# Substitutions in a minibinder against a DUF3168 protein

The target is a DUF3168 domain-containing protein from Pseudonocardiaceae.

Target sequence: MRTVSEAAQQIETALKTVDKLRLYQLDDDDIDPPGLVLGPPQLTWDGYGPAPTTATFLVFLVVAVDERALERLWQFVGPVAAALDTVQDAVVQSADPGAYPAGSQNLPCYSLSVEVSL

Starting binder sequence: DEELIKALVMVQMFLVNEGAYDAEMEALYDQLVDAIDESKEAAEEAHQNFLNEIEKKGVTIPEDMYNDLKEQMEDFLN

Structure prediction before any mutation:
């Protein structure tokens, strides 16, 4: 059993191992793509106790906007998912293409959903 | 043409999310990108080919994305 804070740190540590991708937090102002943004988790109670039993994190993989953005996203998604897979009882549920608002611009992104059993 | 590429990339990402970005769409995307660097006439034709294939696949682009791409293409052509 682990706390939400411990799970977040383990996710953060794993993401920091991904080569060429700098890790940011959701409230960071100056994202220099390509990079990763770690958002706060959605918490779920599957049991009857007061502590949450599941944390689902969103990890945003963002790249610079240009004609090859999708190619770069596809090159990075695998390594990011592999790093997340090293976290105990963590499962990458999905990776969805989209846009990440970064100040005055939208960056092409994949949003990875990572479910962690606490 | 930077704004045009941005609008085009956003449509590309949408098509991927819809499961509609196959080899045919990729080829038309690449042709449009190349045509934008070649001439306004080539870009206009490639743009129409790109939109026609989306329609053929039965995919509806969100109105704001469609309008943004349309506006950026019009600006590029004028």
């Amino acid at each position: 059993m682990r706390t939400v804070s411990e799970a977040a740190q383990q996710i953060e540590t794993a993401l920091k191992t991904v080569d060429k991708l700098r890790l940011y937090q959701l409230d960071d102002d100056d994202i220099d793509p390509p990079g990763l943004v770690l958002g706060p988790p959605q918490l779920t109670w599957d049991g009857y106790g007061p502590a949450p039993t599941t944390a689902t994190f969103l990890v945003f993989l963002v790249v610079a906007v240009d004609e090859r953005a999708l190619e770069r996203l596809w090159q990075f998604v695998g390594p990011v998912a592999a790093a997340l897979d090293t976290v105990q009882d963590a499962v990458v549920q999905s990776a969805d293409p989209g846009a990440y608002p970064a100040g005055s611009q939208n960056l092409p992104c994949y949003s990875l959903s990572v479910e962690v059993s606490l | 043409d930077e704004e045009l590429i941005k609008a085009l990339v956003m449509v590309q990402m949408f098509l991927v999310n819809e499961g509609a970005y196959d080899a045919e769409m990729e080829a038309l995307y690449d042709q449009l990108v190349d045509a934008i660097d070649e001439s306004k006439e080539a870009a206009e034709e490639a743009h129409q080919n790109f939109l026609n294939e989306i329609e053929k696949k039965g995919v509806t682009i969100p109105e704001d994305m469609y309008n943004d791409l349309k506006e950026q293409m019009e600006d590029f052509l004028n």

All structures and binding changes here are computed by a model, not measured.

## I5K/Q12E/M13F

In the binder's first helix, Ile5 touches target Asp66 and Glu67, Gln12 touches Leu70, and Met13 meets Leu70, Leu73, Pro97 and Pro108. What happens when all three change?

Prediction: The variant scores far below the parent sequence, with no reliable placement on the target. Rigid phenylalanine may fit this hydrophobic patch poorly, but any of the substitutions could be responsible.

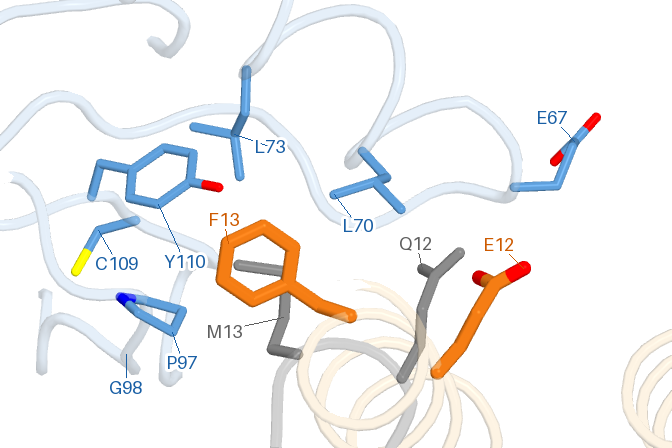
M13F and Q12E near target Leu70, Leu73 and Pro97, with old side chains gray, new ones orange and target residues blue. The close-ups each come from a single predicted structure, whose polar contacts are dashed; the description keeps to bonds found in a majority of the models.

## I5F/Q12E/V16T

Binder Ile5 and Gln12 change together with Val16, which rests against target Leu70 and Pro97. How does this combination fare?

Prediction: It is computed to be strongly unfavorable, and its binding position is uncertain. Extra polarity beside Leu70 may contribute, although Phe5 could too.

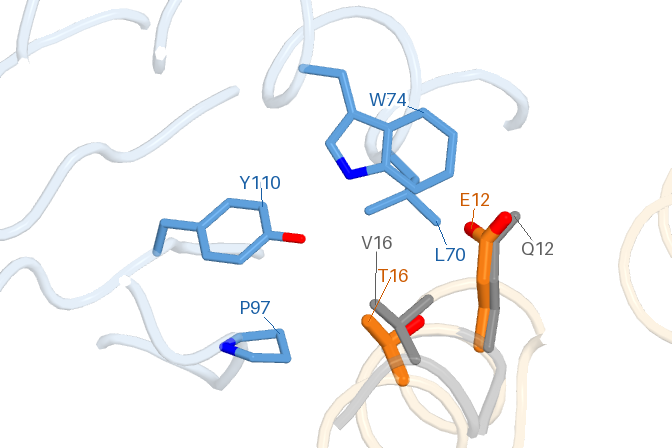
V16T and Q12E with target Leu70, Trp74 and Pro97.

## V16F

What if only binder Val16, against target Leu70 and Pro97, becomes phenylalanine?

Prediction: The variant is predicted to bind far more weakly, without a dependable pose. The space that holds valine probably cannot take an aromatic ring.

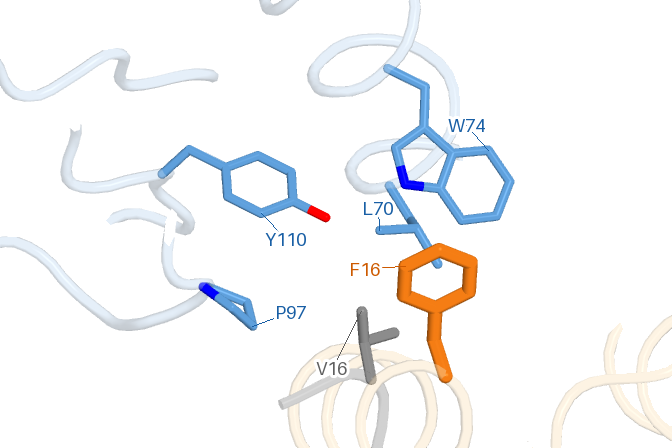
V16F with target Leu70, Trp74 and Pro97.

## Y29W

Tyr29, in the binder's second helix, hydrogen-bonds to the backbone of target Glu67. What does tryptophan do here?

Prediction: Y29W scores above the parent sequence and is carried forward. Trp29 lies against Glu67 without the hydrogen bond, so its broader ring may more than compensate through packing.

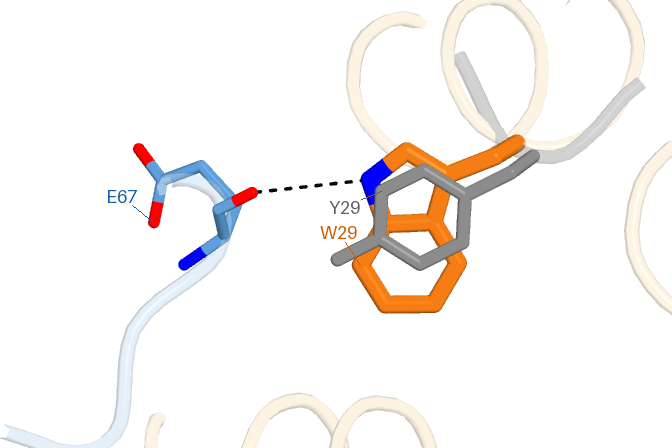
Y29W beside target Glu67.

## I5L

In the new parent sequence, binder Ile5 touches target Asp66. Does its isomer leucine behave differently?

Prediction: The substitution is computed to be unfavorable. Leu5 reaches both Asp66 and Glu67, but binder Trp29 loses Glu67, perhaps a more valuable contact.

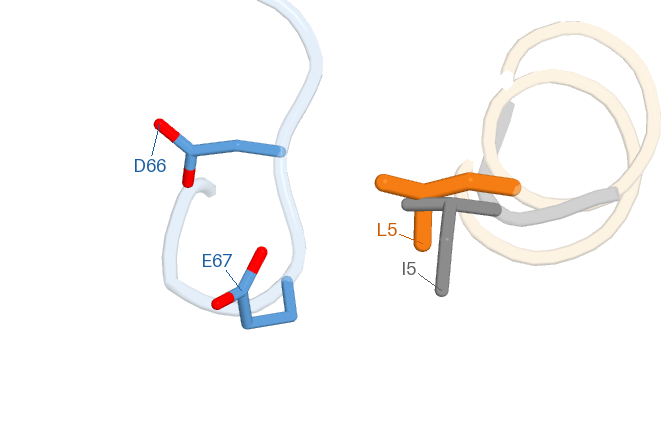
I5L with target Asp66 and Glu67.

## K6I/Y21R/W29F

Binder Lys6 touches target Val65, the loop residue Tyr21 touches Leu70, and Trp29 touches Glu67. What follows from replacing them together?

Prediction: Much weaker binding is predicted, and no trustworthy arrangement emerges. Losing aromatic surface at positions 21 and 29 may matter, but cannot be separated from K6I.

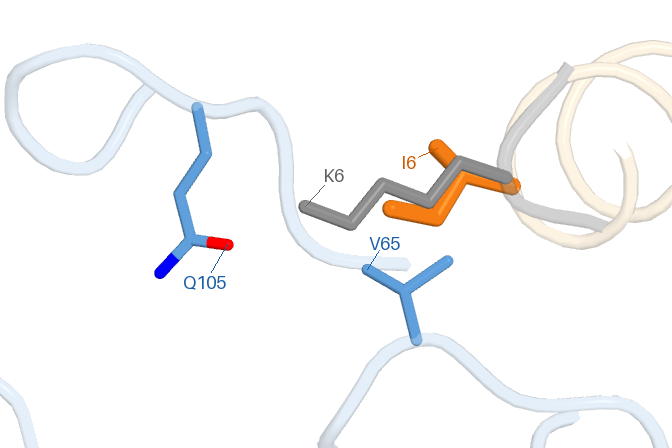
K6I near target Val65 and Gln105, with the variant laid onto the earlier design's pose.

## I5R/K6I/N17L

Along the binder's first helix, Ile5, Lys6 and Asn17 contact target Asp66, Val65 and Pro97, respectively. How do arginine, isoleucine and leucine compare?

Prediction: This variant falls far below the parent sequence in score and cannot be placed with confidence. Arginine could in principle pair with Asp66, but the cause of the drop is unresolved.

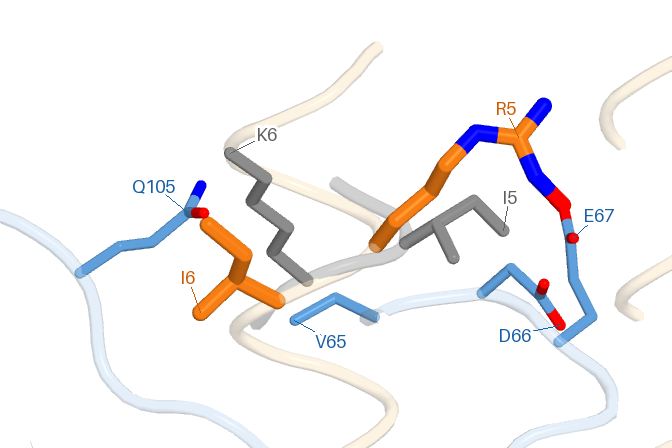
I5R and K6I with target Val65, Asp66, Glu67 and Gln105.

## N49D

Asn49, in the binder's third helix, has no persistent contact with the target. Does a negative charge here matter?

Prediction: Computed binding is essentially unchanged, and the parent sequence stays. Asp49 also sits apart from the target, which probably explains the indifference.

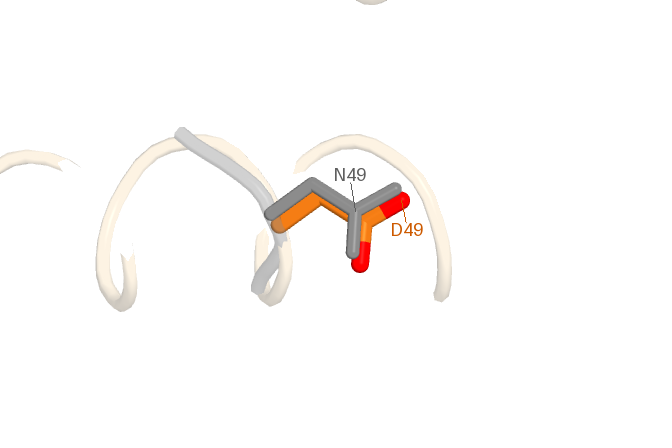
N49D, with no target residue close enough to be drawn.

## M13W

Binder Met13 nestles against target Leu73, Pro97 and Pro108. What is the effect of a larger hydrophobic residue?

Prediction: M13W is computed to be highly unfavorable, leaving the pose in doubt. Flexible methionine can likely follow contours that a rigid ring cannot, consistent with the earlier variant containing M13F.

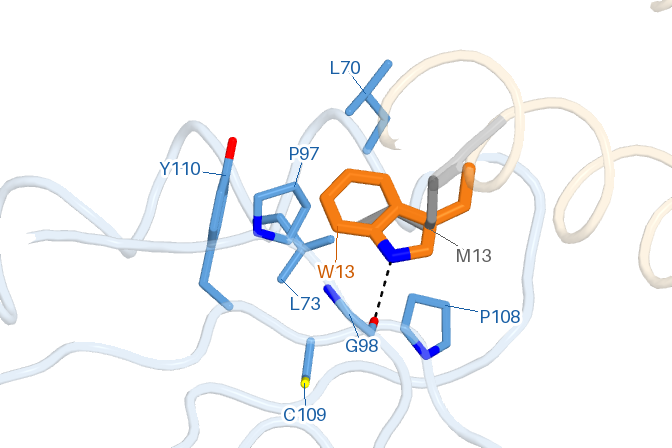
M13W among target Leu70, Leu73, Pro97 and Pro108.

## V33Q

Val33, in the binder's second helix, leans on target Glu67. How does polar glutamine compare?

Prediction: The variant is predicted to bind more weakly. Gln33 still touches Glu67, so contacts alone do not explain this; a compact nonpolar group may simply fit better.

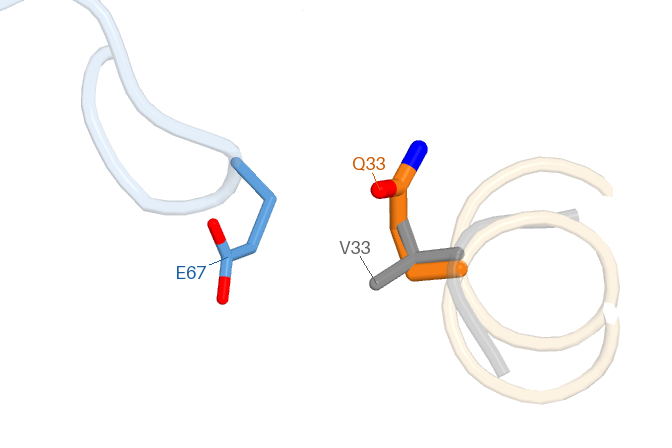
V33Q beside target Glu67.

## Q12A

Binder Gln12 lies along target Leu70. What happens when it shrinks to alanine?

Prediction: The variant scores far below the parent sequence, and the model finds no convincing placement. Although polar at its tip, glutamine probably covers Leu70 with a stem that alanine lacks.

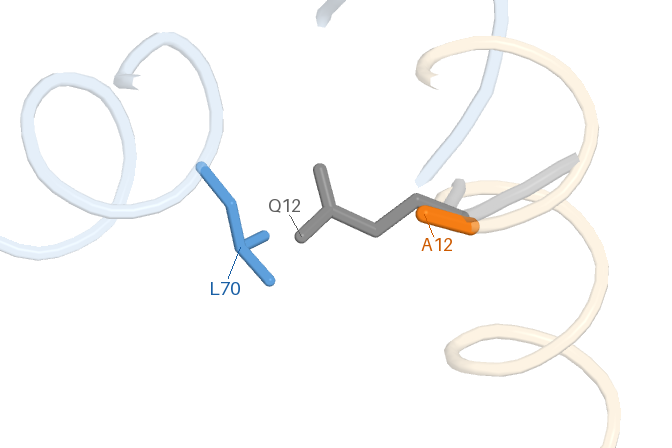
Q12A near target Leu70, with the variant laid onto the earlier design's pose.

## N17S/E45K/H47Y

Binder Asn17 touches target Pro97, while Glu45 and His47 in the third helix make no lasting target contact. What do these substitutions do together?

Prediction: The combination is predicted to bind more tightly and becomes the parent sequence. Ser17 only grazes Pro97, and Lys45 and Tyr47 remain off the interface. The contacts neither explain the gain nor single out a substitution.

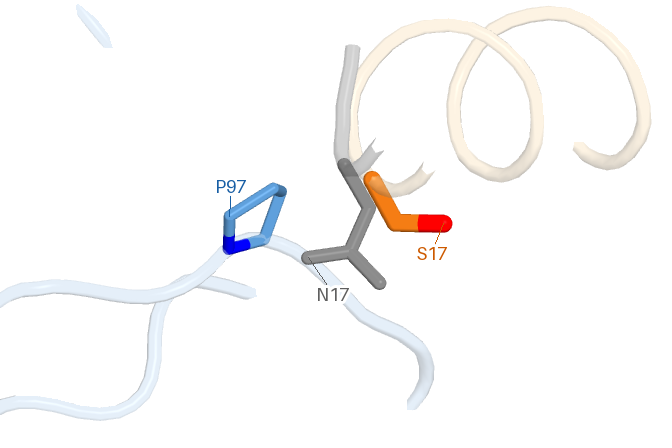
N17S beside target Pro97.

## Y21M

From its loop, binder Tyr21 reaches target Leu70. What changes with methionine?

Prediction: Y21M is computed to be unfavorable. Met21 has no stable target contact, and binder Val33 loses Glu67, although binder Met10 gains target Ala99 and Asn106. The ring may help hold the binder in position over Leu70.

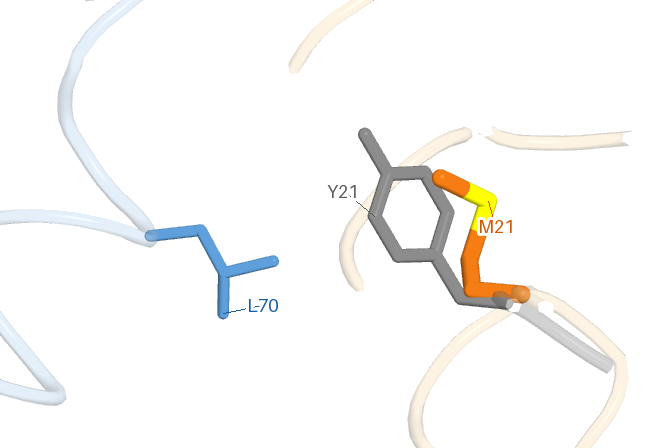
Y21M near target Leu70.

## K6H

Binder Lys6 rests on target Val65. How does histidine fare in its place?

Prediction: K6H scores above the parent sequence and is kept. His6 retains Val65 and hydrogen-bonds to the backbone of target Asn106, while binder Trp29 gains a hydrogen bond to the Glu67 backbone. These bonds plausibly outweigh the contacts lost from binder Ile5 to Glu67 and binder Val9 to Asp66.

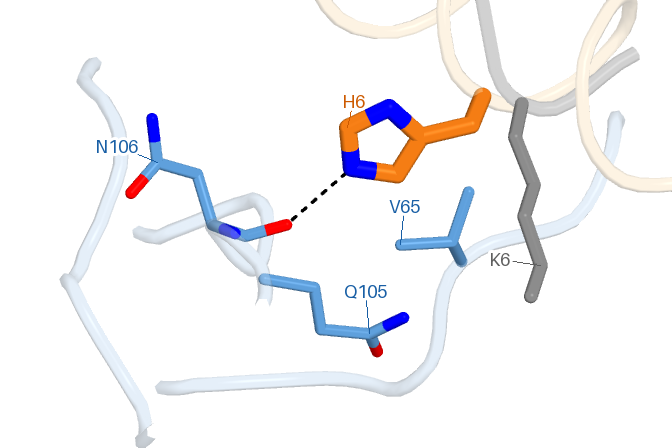
K6H with target Val65, Gln105 and Asn106.

## Q12R

Binder Gln12 still contacts target Leu70. What does long, positively charged arginine do?

Prediction: The score is about level, so Gln12 stays. Arg12 keeps Leu70, hydrogen-bonds to the target's Glu67 backbone and forms a salt bridge with Glu71. Repulsion may cancel these gains, since Arg12 nears target Arg68 and binder Glu26 nears Glu71.

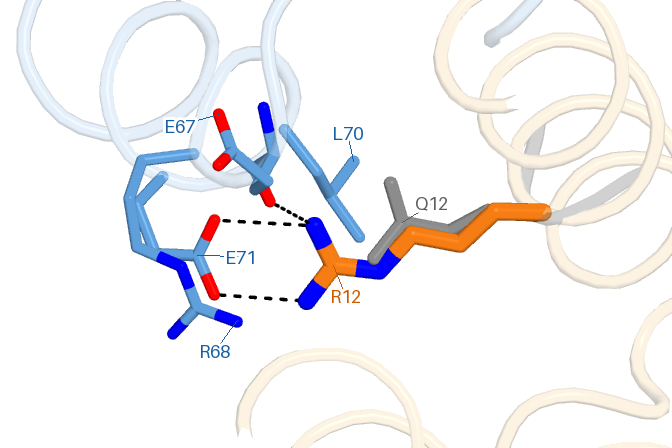
Q12R with target Glu67, Arg68, Leu70 and Glu71.

## H6K/S17N/Y47H

Binder His6 touches target Val65 and bonds to the Asn106 backbone, Ser17 brushes Pro97, and Tyr47 is off the interface. What if all three revert to their starting residues?

Prediction: Weaker binding is predicted. Lys6 keeps Val65 but lacks the hydrogen bond, while binder Asn17 and Val9 regain contact with target Pro97 and Asp66, respectively. The missing bond fits the K6H result, though the other reversions may contribute.

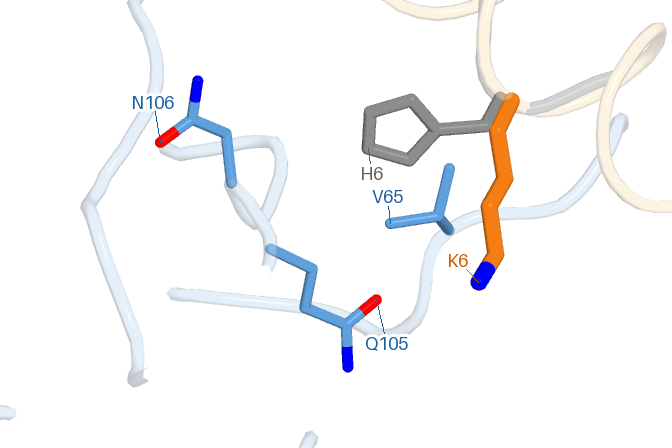
H6K with target Val65, Gln105 and Asn106.

## H6E

Binder His6 links target Val65 and the Asn106 backbone. How does glutamate compare?

Prediction: H6E scores below the parent sequence. Glu6 still touches Val65 but makes no hydrogen bond to Asn106, possibly because a carboxylate cannot donate one to a backbone carbonyl.

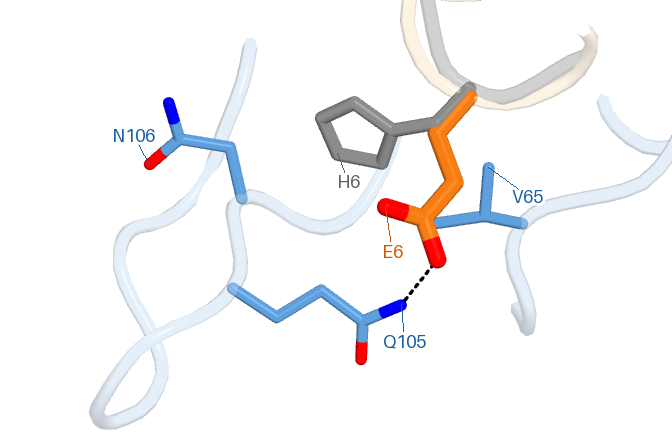
H6E with target Val65, Gln105 and Asn106.

## H6Y/Q12N/Y21R

Binder His6 engages target Val65 and Asn106, Gln12 touches Leu70, and Tyr21 touches Leu70 and Trp74. What results from changing all three?

Prediction: The variant is predicted to bind much more weakly. Tyr6 keeps Val65 and the backbone bond and also lies against Gln105 and Asn106. However, Asn12 scarcely reaches Leu70, and Arg21 keeps Leu70 but loses Trp74. Thinner coverage of this hydrophobic surface is a plausible cause, though no substitution is isolated.

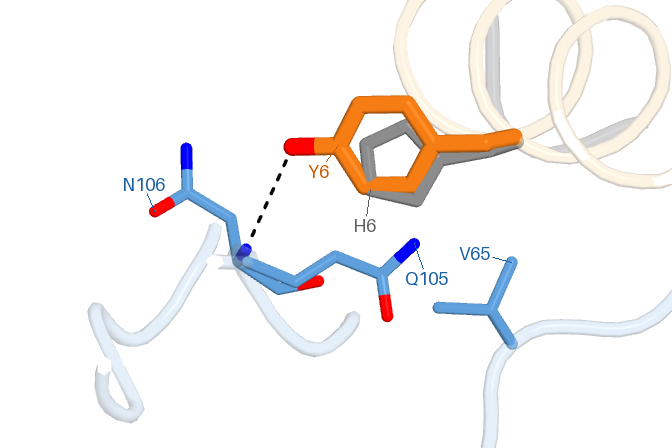
H6Y with target Val65, Gln105 and Asn106.

## The resulting design

The best design carries K6H/N17S/Y29W/E45K/H47Y. It scores far above the starting binder, and its interface is predicted with confidence.

Final binder sequence: DEELIHALVMVQMFLVSEGAYDAEMEALWDQLVDAIDESKEAAEKAYQNFLNEIEKKGVTIPEDMYNDLKEQMEDFLN

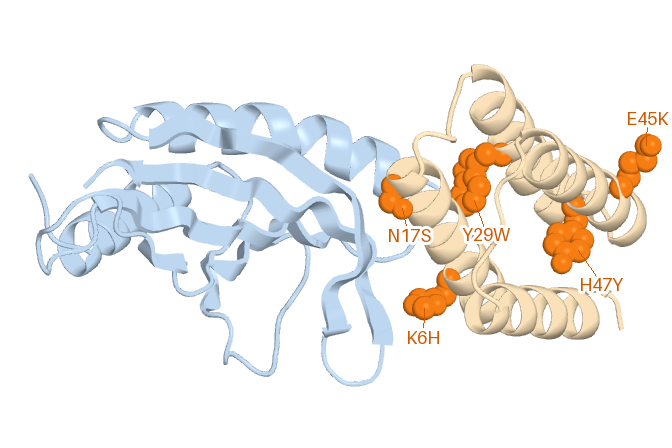
The whole final complex, with the target pale blue, the binder pale orange and side chains that differ from the start as orange spheres.

## What this target wants from a binder

The predictions favor a close fit to the hydrophobic surface formed by target Leu70, Leu73, Pro97 and Pro108. Flexible Met13 and compact Val16 on the binder's first helix suit it, whereas bulky aromatic replacements are computed to be strongly unfavorable. Binder Val9 and Met10 also cover Pro108, but are not varied here.

Around that patch, binder position 12 appears to need a side chain long enough to lie along target Leu70, such as glutamine or arginine, and position 21 favors tyrosine against Leu70 and Trp74. Histidine suits binder position 6, touching target Val65 while hydrogen-bonding to the Asn106 backbone. Against the target's Asp66 and Glu67 loop, the predictions prefer binder Ile5, Trp29 and Val33.

They argue against enlarging binder positions 13 and 16, shortening position 12, removing the ring at 21, or placing glutamate at 6 or glutamine at 33. An added salt bridge may bring no predicted gain when it also draws like charges together.